Nanobody substitutions at a helix and strand surface of FeoA

A surface that mixes leucines and valines with charged side chains and an exposed strand poses an awkward chemical problem: a binder has to cover the greasy parts without leaving the polar groups short of partners. The target here was FeoA, an Fe2+ transport system protein from Actinomycetes, and the binder was a 125-residue nanobody. All structures and outcomes described here were computed, with designs judged at their predicted interface, and none was measured.

Target sequence: MTRNLSDCDPGDACTLRRVLGPRPQARRLLELGLVPGTALRVVARGATGGLLVAAGTARVAVDATVARLLVVDAPAAA

Starting nanobody: EVQLVESGGGLVQPGGSLRLSCAASGFTVSTYVIAWFRQAPGKEREGVSGIIQRFGSTYYADSVKGRFTISSDNAKNTVYLQMNSLRPEDTAVYYCARGDPGITVVGQPPTYDYWGKGTLVTVSS

Computed backbone of the complex, before any changes:
Amino acid sequence: MTRNLSDCDPGDACTLRRVLGPRPQARRLLELGLVPGTALRVVARGATGGLLVAAGTARVAVDATVARLLVVDAPAAA
Amino acid sequence: EVQLVESGGGLVQPGGSLRLSCAASGFTVSTYVIAWFRQAPGKEREGVSGIIQRFGSTYYADSVKGRFTISSDNAKNTVYLQMNSLRPEDTAVYYCARGDPGITVVGQPPTYDYWGKGTLVTVSS
Repeated sequence: MTRNLSDCDPGDACTLRRVLGPRPQARRLLELGLVPGTALRVVARGATGGLLVAAGTARVAVDATVARLLVVDAPAAA
Repeated sequence: EVQLVESGGGLVQPGGSLRLSCAASGFTVSTYVIAWFRQAPGKEREGVSGIIQRFGSTYYADSVKGRFTISSDNAKNTVYLQMNSLRPEDTAVYYCARGDPGITVVGQPPTYDYWGKGTLVTVSS
């Protein structure tokens, strides 16, 4: 199922599908290694809607705005 | 206006300990990712440890796990790196940095927007 990363819960495993928003933001995310096909696991959700996610061995902290720009595939609750 | 000032570096023998301090001004440390990086001569700057208070999380590079501890004193707006069991390969300039509020890849320097000037740690006999 396709959804925004902001809708995922801690423990969810998902695959990055695409990055929404203006091209400069999308380019920045790609340069950081957040490319379509990247496996993500949600580690924590903050009180203000931000997420901490694992991308391989890397940890990525995003605020609520960036989390809404990340479209993911979550093929099944794992 | 935004500043990060490192202190606590020095010369120490192998096996010794040091505590580095990162005093922040112009912002509140508890709302940002704060991380320590280090750079040895001839090497690239590498991530050492980070504290991500808004998610209750900490990060350590594999090379320092079990030896280094990151912590904060939010009343003093200061982050600490306790370095125990120091080795000669820990010799480097240590930098404190603040992560970008929109997105921070912990341990990757390009996602940090403010940096201190660094404090030198030398581990030698």

Numbering runs sequentially along each chain, with no antibody scheme. In the starting model, the nanobody's CDR3 ran along the target's R59 to D63, making backbone hydrogen bonds from G102, T104 and V106. Between them, I103 and V105 rested on a hydrophobic patch around target L32 and V60. In CDR2, F55 covered target A44 to G46 and G50 to L52. Each candidate was built on the baseline, meaning the best design so far, and compared with it.

The first candidate, S57W+P101N+T104L+V106Y, was predicted to impair binding severely. No reliable pose emerged, so there were no new contacts to inspect. Binder T104 and V106 had bonded to the backbone of target A61 and R59. Both are beta-branched, a shape that favors extended strands, so replacing them may have weakened that pairing, although the other substitutions could have contributed.

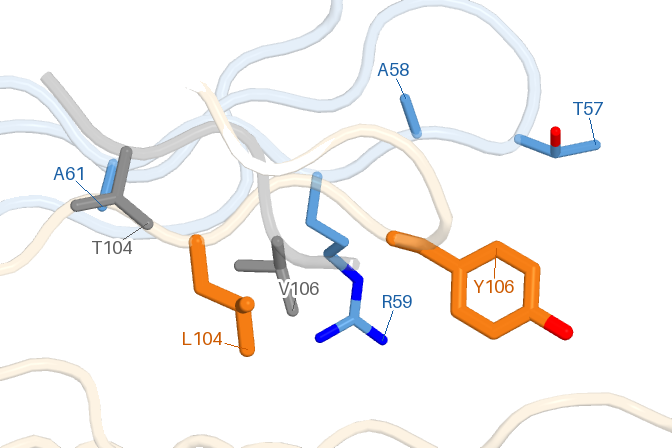
V106Y and T104L laid onto the baseline pose near target R59 and A61, with old side chains gray, new ones orange and target residues blue. These views use one predicted model apiece and draw its polar contacts as dashes; some don't hold up in repeat predictions, and the text doesn't count them.

With S57W+P101K+G102N+V105Y, predicted binding was essentially unchanged. In CDR2, W57 lay against target L52 and R59, which serine had only grazed. In CDR3, N102 added a hydrogen bond to target D63, Y105 kept the hydrophobic contacts and bonded to the backbone of target L32, and K101 stayed as marginal as the proline. The contacts did not explain why these additions brought no gain.

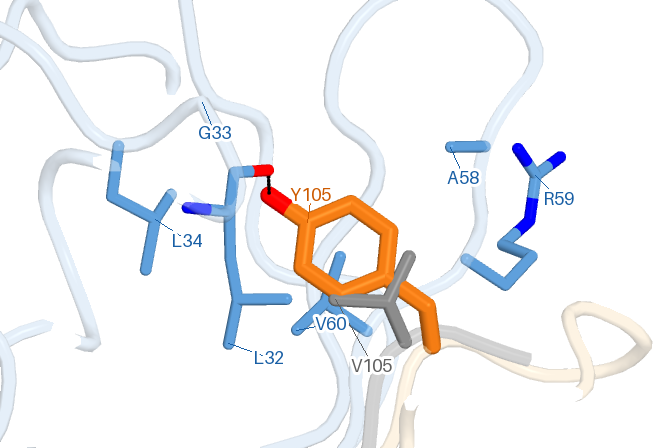
V105Y among target L32, A58 and V60.

S57G+V106D greatly underperformed in silico and gave no dependable pose. Binder S57 had contributed little contact, whereas V106 had both paired with and leaned on target R59. Aspartate might look like a partner for that arginine, but it is a poor strand former and lacks valine's nonpolar surface, which may have mattered more.

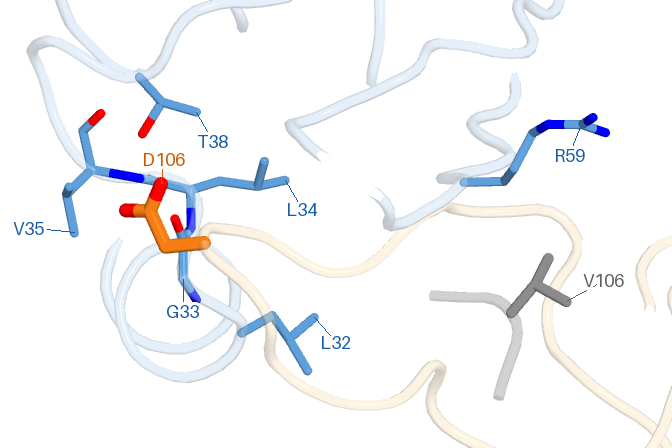
V106D laid onto the baseline pose, with target L34 and R59.

R54Q+V106Y was also predicted to bind far worse, again without a credible placement. Binder R54 in CDR2 had only brushed the target, so suspicion fell on the loss of V106 beside target R59, though the tyrosine was not tested alone.

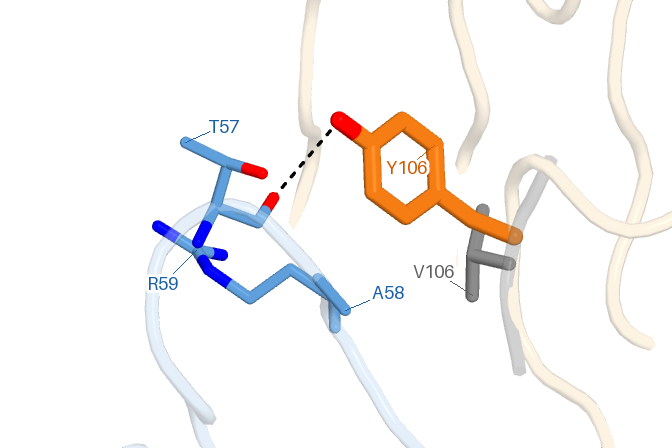
V106Y beside target T57, A58 and R59.

V33L+F55V+S57R+D100F performed on a par with the baseline in silico. Binder V55 retained only target A44 and L51 from the phenylalanine's broad footprint. Meanwhile, R57 settled against target A44 and L52, binder I52 also reached target L52, and F100 met target R28, which aspartate had scarcely reached. L33 in CDR1 remained peripheral. The gains plausibly offset the loss of the ring.

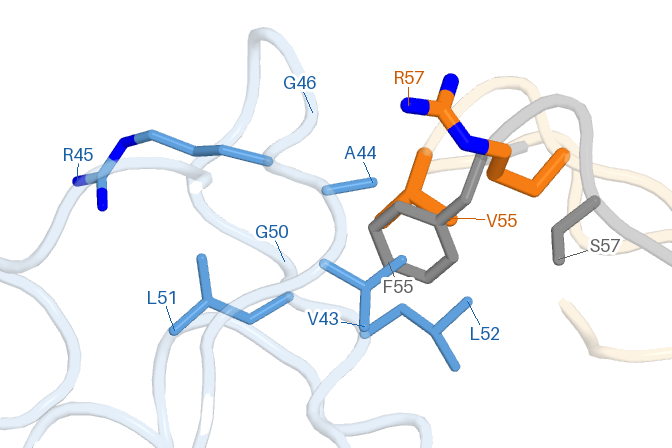
F55V and S57R near target A44, L51 and L52.

F55V+T58E+G102K+T104G was predicted to diminish binding sharply, and the complex could not be modelled with confidence. Binder T58 had made no lasting contact, and F55V had just been tolerated in other company. That pointed toward CDR3, where lysine added bulk beside target D63 and glycine may have loosened the strand opposite target A61.

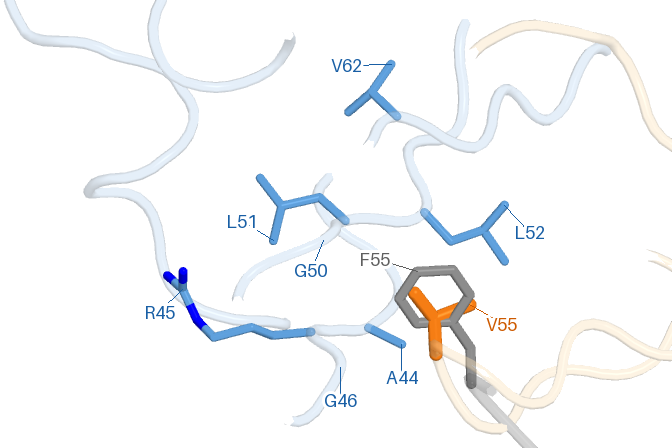
F55V with target A44, G46, L51 and L52.

For G102F+T104K, the prediction was much worse binding, with no trustworthy pose. Both original residues had bonded to the target's backbone, at D63 and A61. Such bonds do not require a particular side chain, but they do require the right loop shape, which these larger residues may have disturbed.

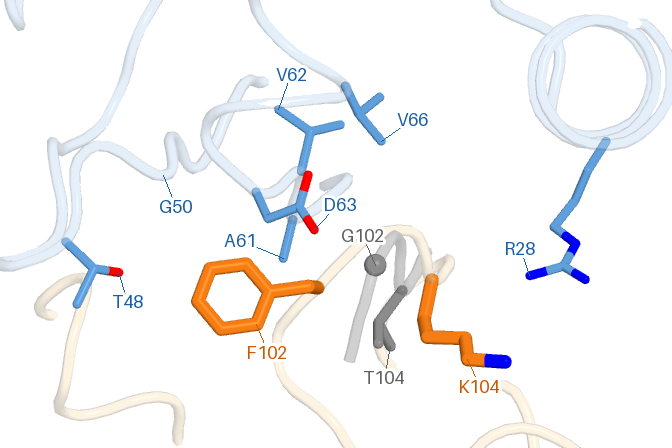
G102F and T104K near target A61, D63 and V66.

R54G+F55W was predicted to bind worse. Binder W55 gained contact with target A61 and a hydrogen bond to the backbone of L51, but gave up A44 and R45. G54, like the arginine, only skimmed the target. The larger ring may have fitted less well, or glycine may have made CDR2 too flexible.

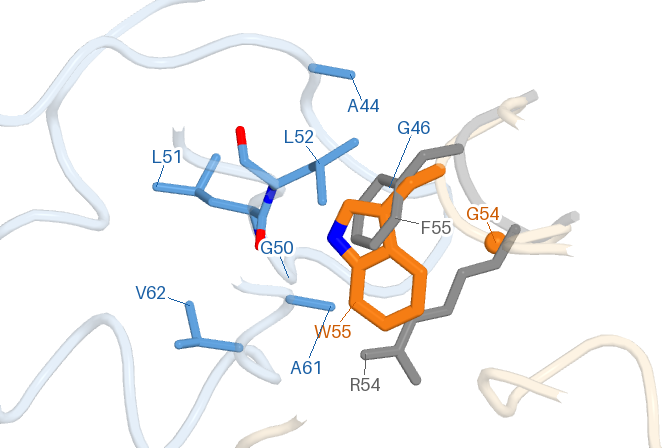
F55W and R54G near target G46, L51 and A61.

S57Q+P110S was predicted to improve binding and became the baseline. Binder Q57 made firm contact with target L52, probably helped by its longer reach. In CDR3, P110 had had no steady partner, while S110 hydrogen-bonded through its backbone to target R28. Removing the proline ring may have let the loop adjust, but either substitution could have supplied the gain.

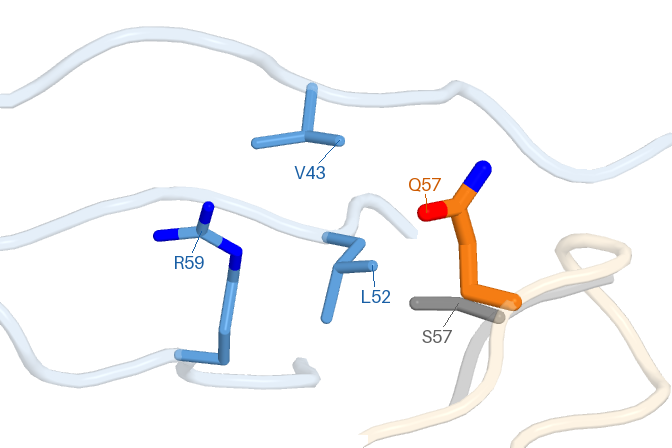
S57Q beside target V43, L52 and R59.

G102N+S110Y left predicted binding about where it was. Binder N102 kept the backbone pairing with target D63 and added a further hydrogen bond and close contact there. Y110 exchanged the bond to target R28 for contact with L32, so gains and losses may have cancelled.

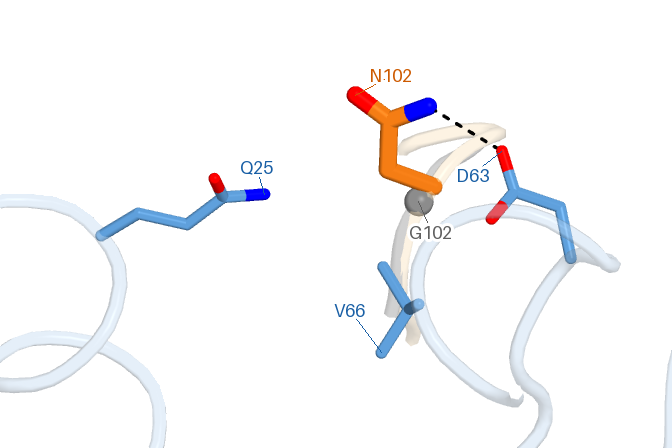
G102N near target Q25, D63 and V66.

G102N+S110M likewise made no real difference in silico. Asparagine again bonded to target D63, and methionine again traded target R28 for L32. Neither an aromatic nor a flexible hydrophobe at binder position 110 offered an advantage in this pairing, so the baseline kept G102 and S110.

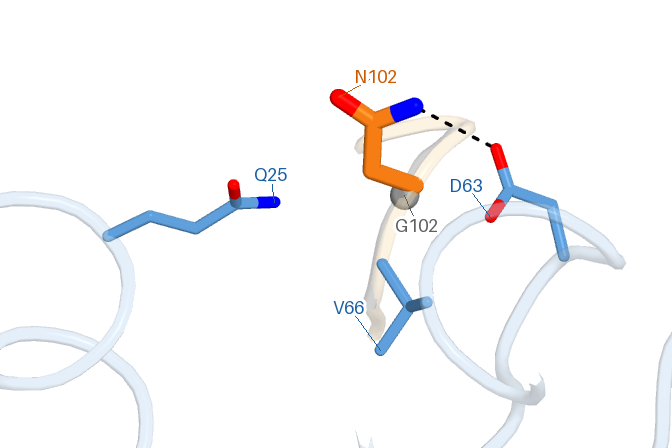
G102N with target D63, flanked by Q25 and V66.

V33Y+P101H+I103V+T104M was predicted to impair binding heavily, although it still gave a pose. Binder V103, a carbon shorter than isoleucine, no longer reached target V60. M104 preserved the backbone bond to target A61 and added contact with it, Y33 lost valine's faint touch on that residue, and H101 stayed marginal. A less well filled hydrophobic patch and the loss of branching at 104 were plausible causes, but the modest contact changes did not fully explain so large a drop.

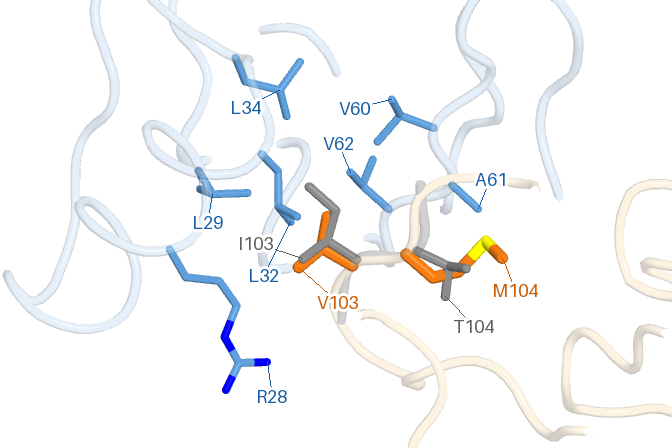
I103V and T104M among target L29, L32, V60 and A61.

G102P+V105A underperformed the baseline in silico. Binder P102 kept the backbone bond to target D63 and pressed against D63 and V66, but A105 lost target V60, and binder I103 exchanged V60 for V66. New CDR2 contacts, a salt bridge from R54 to target D63 and Q57 against target A44, apparently did not compensate for uncovering V60.

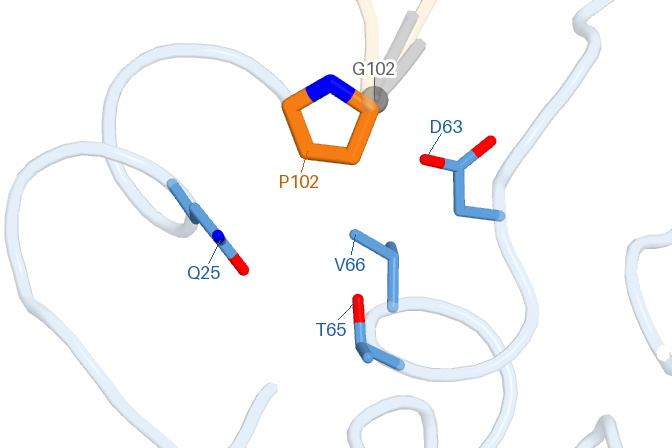
G102P near target D63, T65 and V66.

I52M+R54E was predicted to boost binding, and both substitutions were carried forward. Binder M52 lay against target L52, as isoleucine had in the baseline. R54 had by then been hydrogen-bonded to target T48; E54 kept a bond to that residue, added one to its backbone and nestled against G46. A carboxylate can accept hydrogen bonds from both hydroxyl and backbone NH groups, which probably suited this loop. Binder F55 also gained contact with target A61.

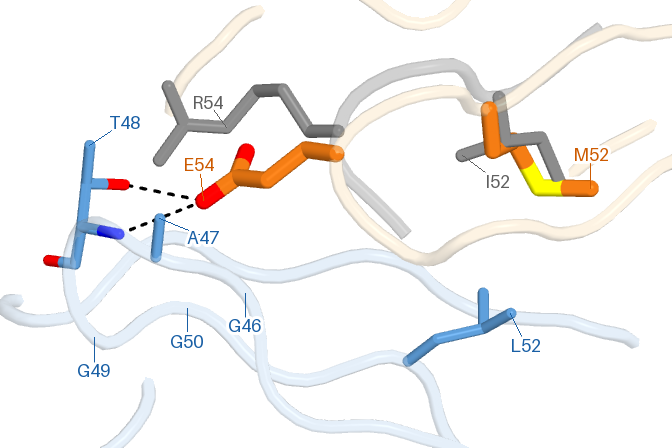
R54E and I52M near target G46, T48 and L52.

G102R+I103N was predicted to diminish binding drastically, leaving no convincing pose. Binder I103 had sat among target L29, L32, V60 and V62, where a polar amide would be expensive to bury. Arginine at 102 may also have been too bulky, despite the nearby negative charge of target D63.

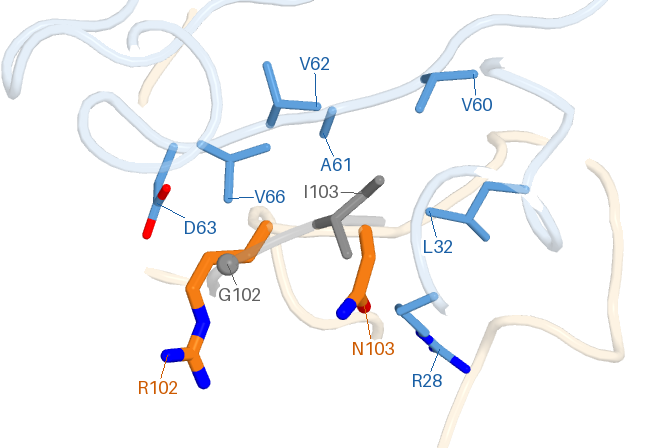
I103N and G102R near target L32, V60, V62 and D63.

The conservative-looking M52F+E54D+G102A+I103M was predicted to bind worse. Binder A102 and M103 kept their predecessors' partners, and F52 added target A61. The shorter D54 still bonded to target T48, but its backbone partner moved from T48 to A47. With so much preserved, the contacts gave no clear cause.

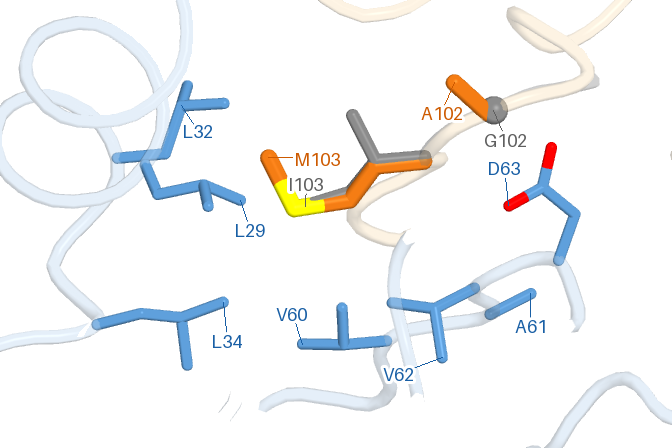
I103M and G102A near target L29, L32, V62 and D63.

E54L+V105I+V106D+T111V fell far below the baseline in silico, with no reliable pose. Leucine could not reproduce binder E54's side-chain hydrogen bonding at target T48, and V106D again removed the valine beside target R59. The milder changes at binder 105 and 111, both of which had touched target L32, could not be judged separately.

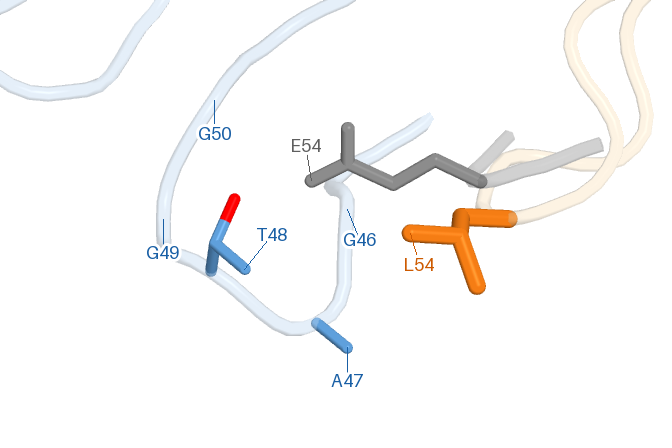
E54L laid onto the baseline pose, near target G46, A47 and T48.

T104V+G107D+Q108R+D113G was predicted to improve binding and was adopted. Binder V104 preserved both threonine's branched shape and its backbone bond to target A61. Q108 had had no steady contact, whereas R108 lay along target L32 and hydrogen-bonded to the backbone of E31 and L32. Arginine is well suited to capping carbonyls at the end of a helix, making this a likely contributor, though it was not isolated. Binder positions 107 and 113 had no stable target contact before or after.

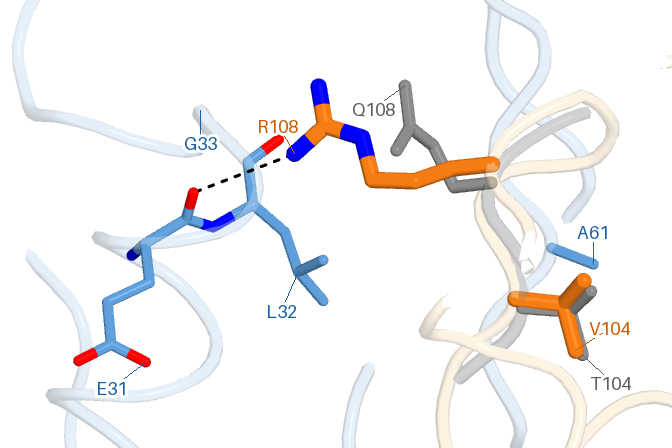
T104V and Q108R near target E31, L32 and A61.

That candidate was the best overall, with a confidently modelled interface, and was predicted to bind far better than the starting nanobody. It carried I52M+R54E+S57Q+T104V+G107D+Q108R+P110S+D113G, and its model also showed a salt bridge from binder D100 to target R28.

Final nanobody: EVQLVESGGGLVQPGGSLRLSCAASGFTVSTYVIAWFRQAPGKEREGVSGIMQEFGQTYYADSVKGRFTISSDNAKNTVYLQMNSLRPEDTAVYYCARGDPGIVVVDRPSTYGYWGKGTLVTVSS

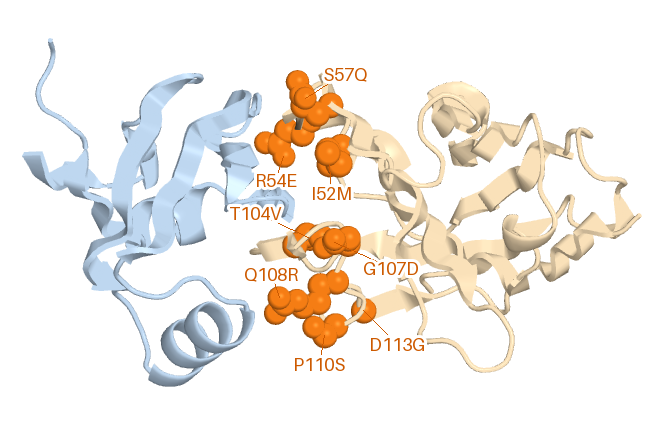
The whole final complex, with the target pale blue, the binder pale orange and side chains that differ from the start as orange spheres.

Taken together, the predictions favored a CDR3 strand paired with target R59, A61 and D63, with glycine or asparagine at binder 102, beta-branched threonine or valine at 104, and valine at 106. The target's hydrophobic patch was best served by I103, with enough bulk at 105 to reach V60. In CDR2, the favored combination was F55 across the target's strands, M52 and Q57 against target L52, and a glutamate at 54 accepting hydrogen bonds from target T48. Along the target's helix, it was R108 at E31 and L32, with D100 and S110 at R28.

The predictions argued against tyrosine or aspartate at binder 106, large residues at 102, residues without beta-branching at 104, and smaller or polar residues at 103. Because substitutions always came in groups, these were patterns rather than isolated effects, but extra contacts alone were often not enough: the designs that advanced kept the strand pairing and its hydrophobic contacts intact while adding hydrogen bonds around them.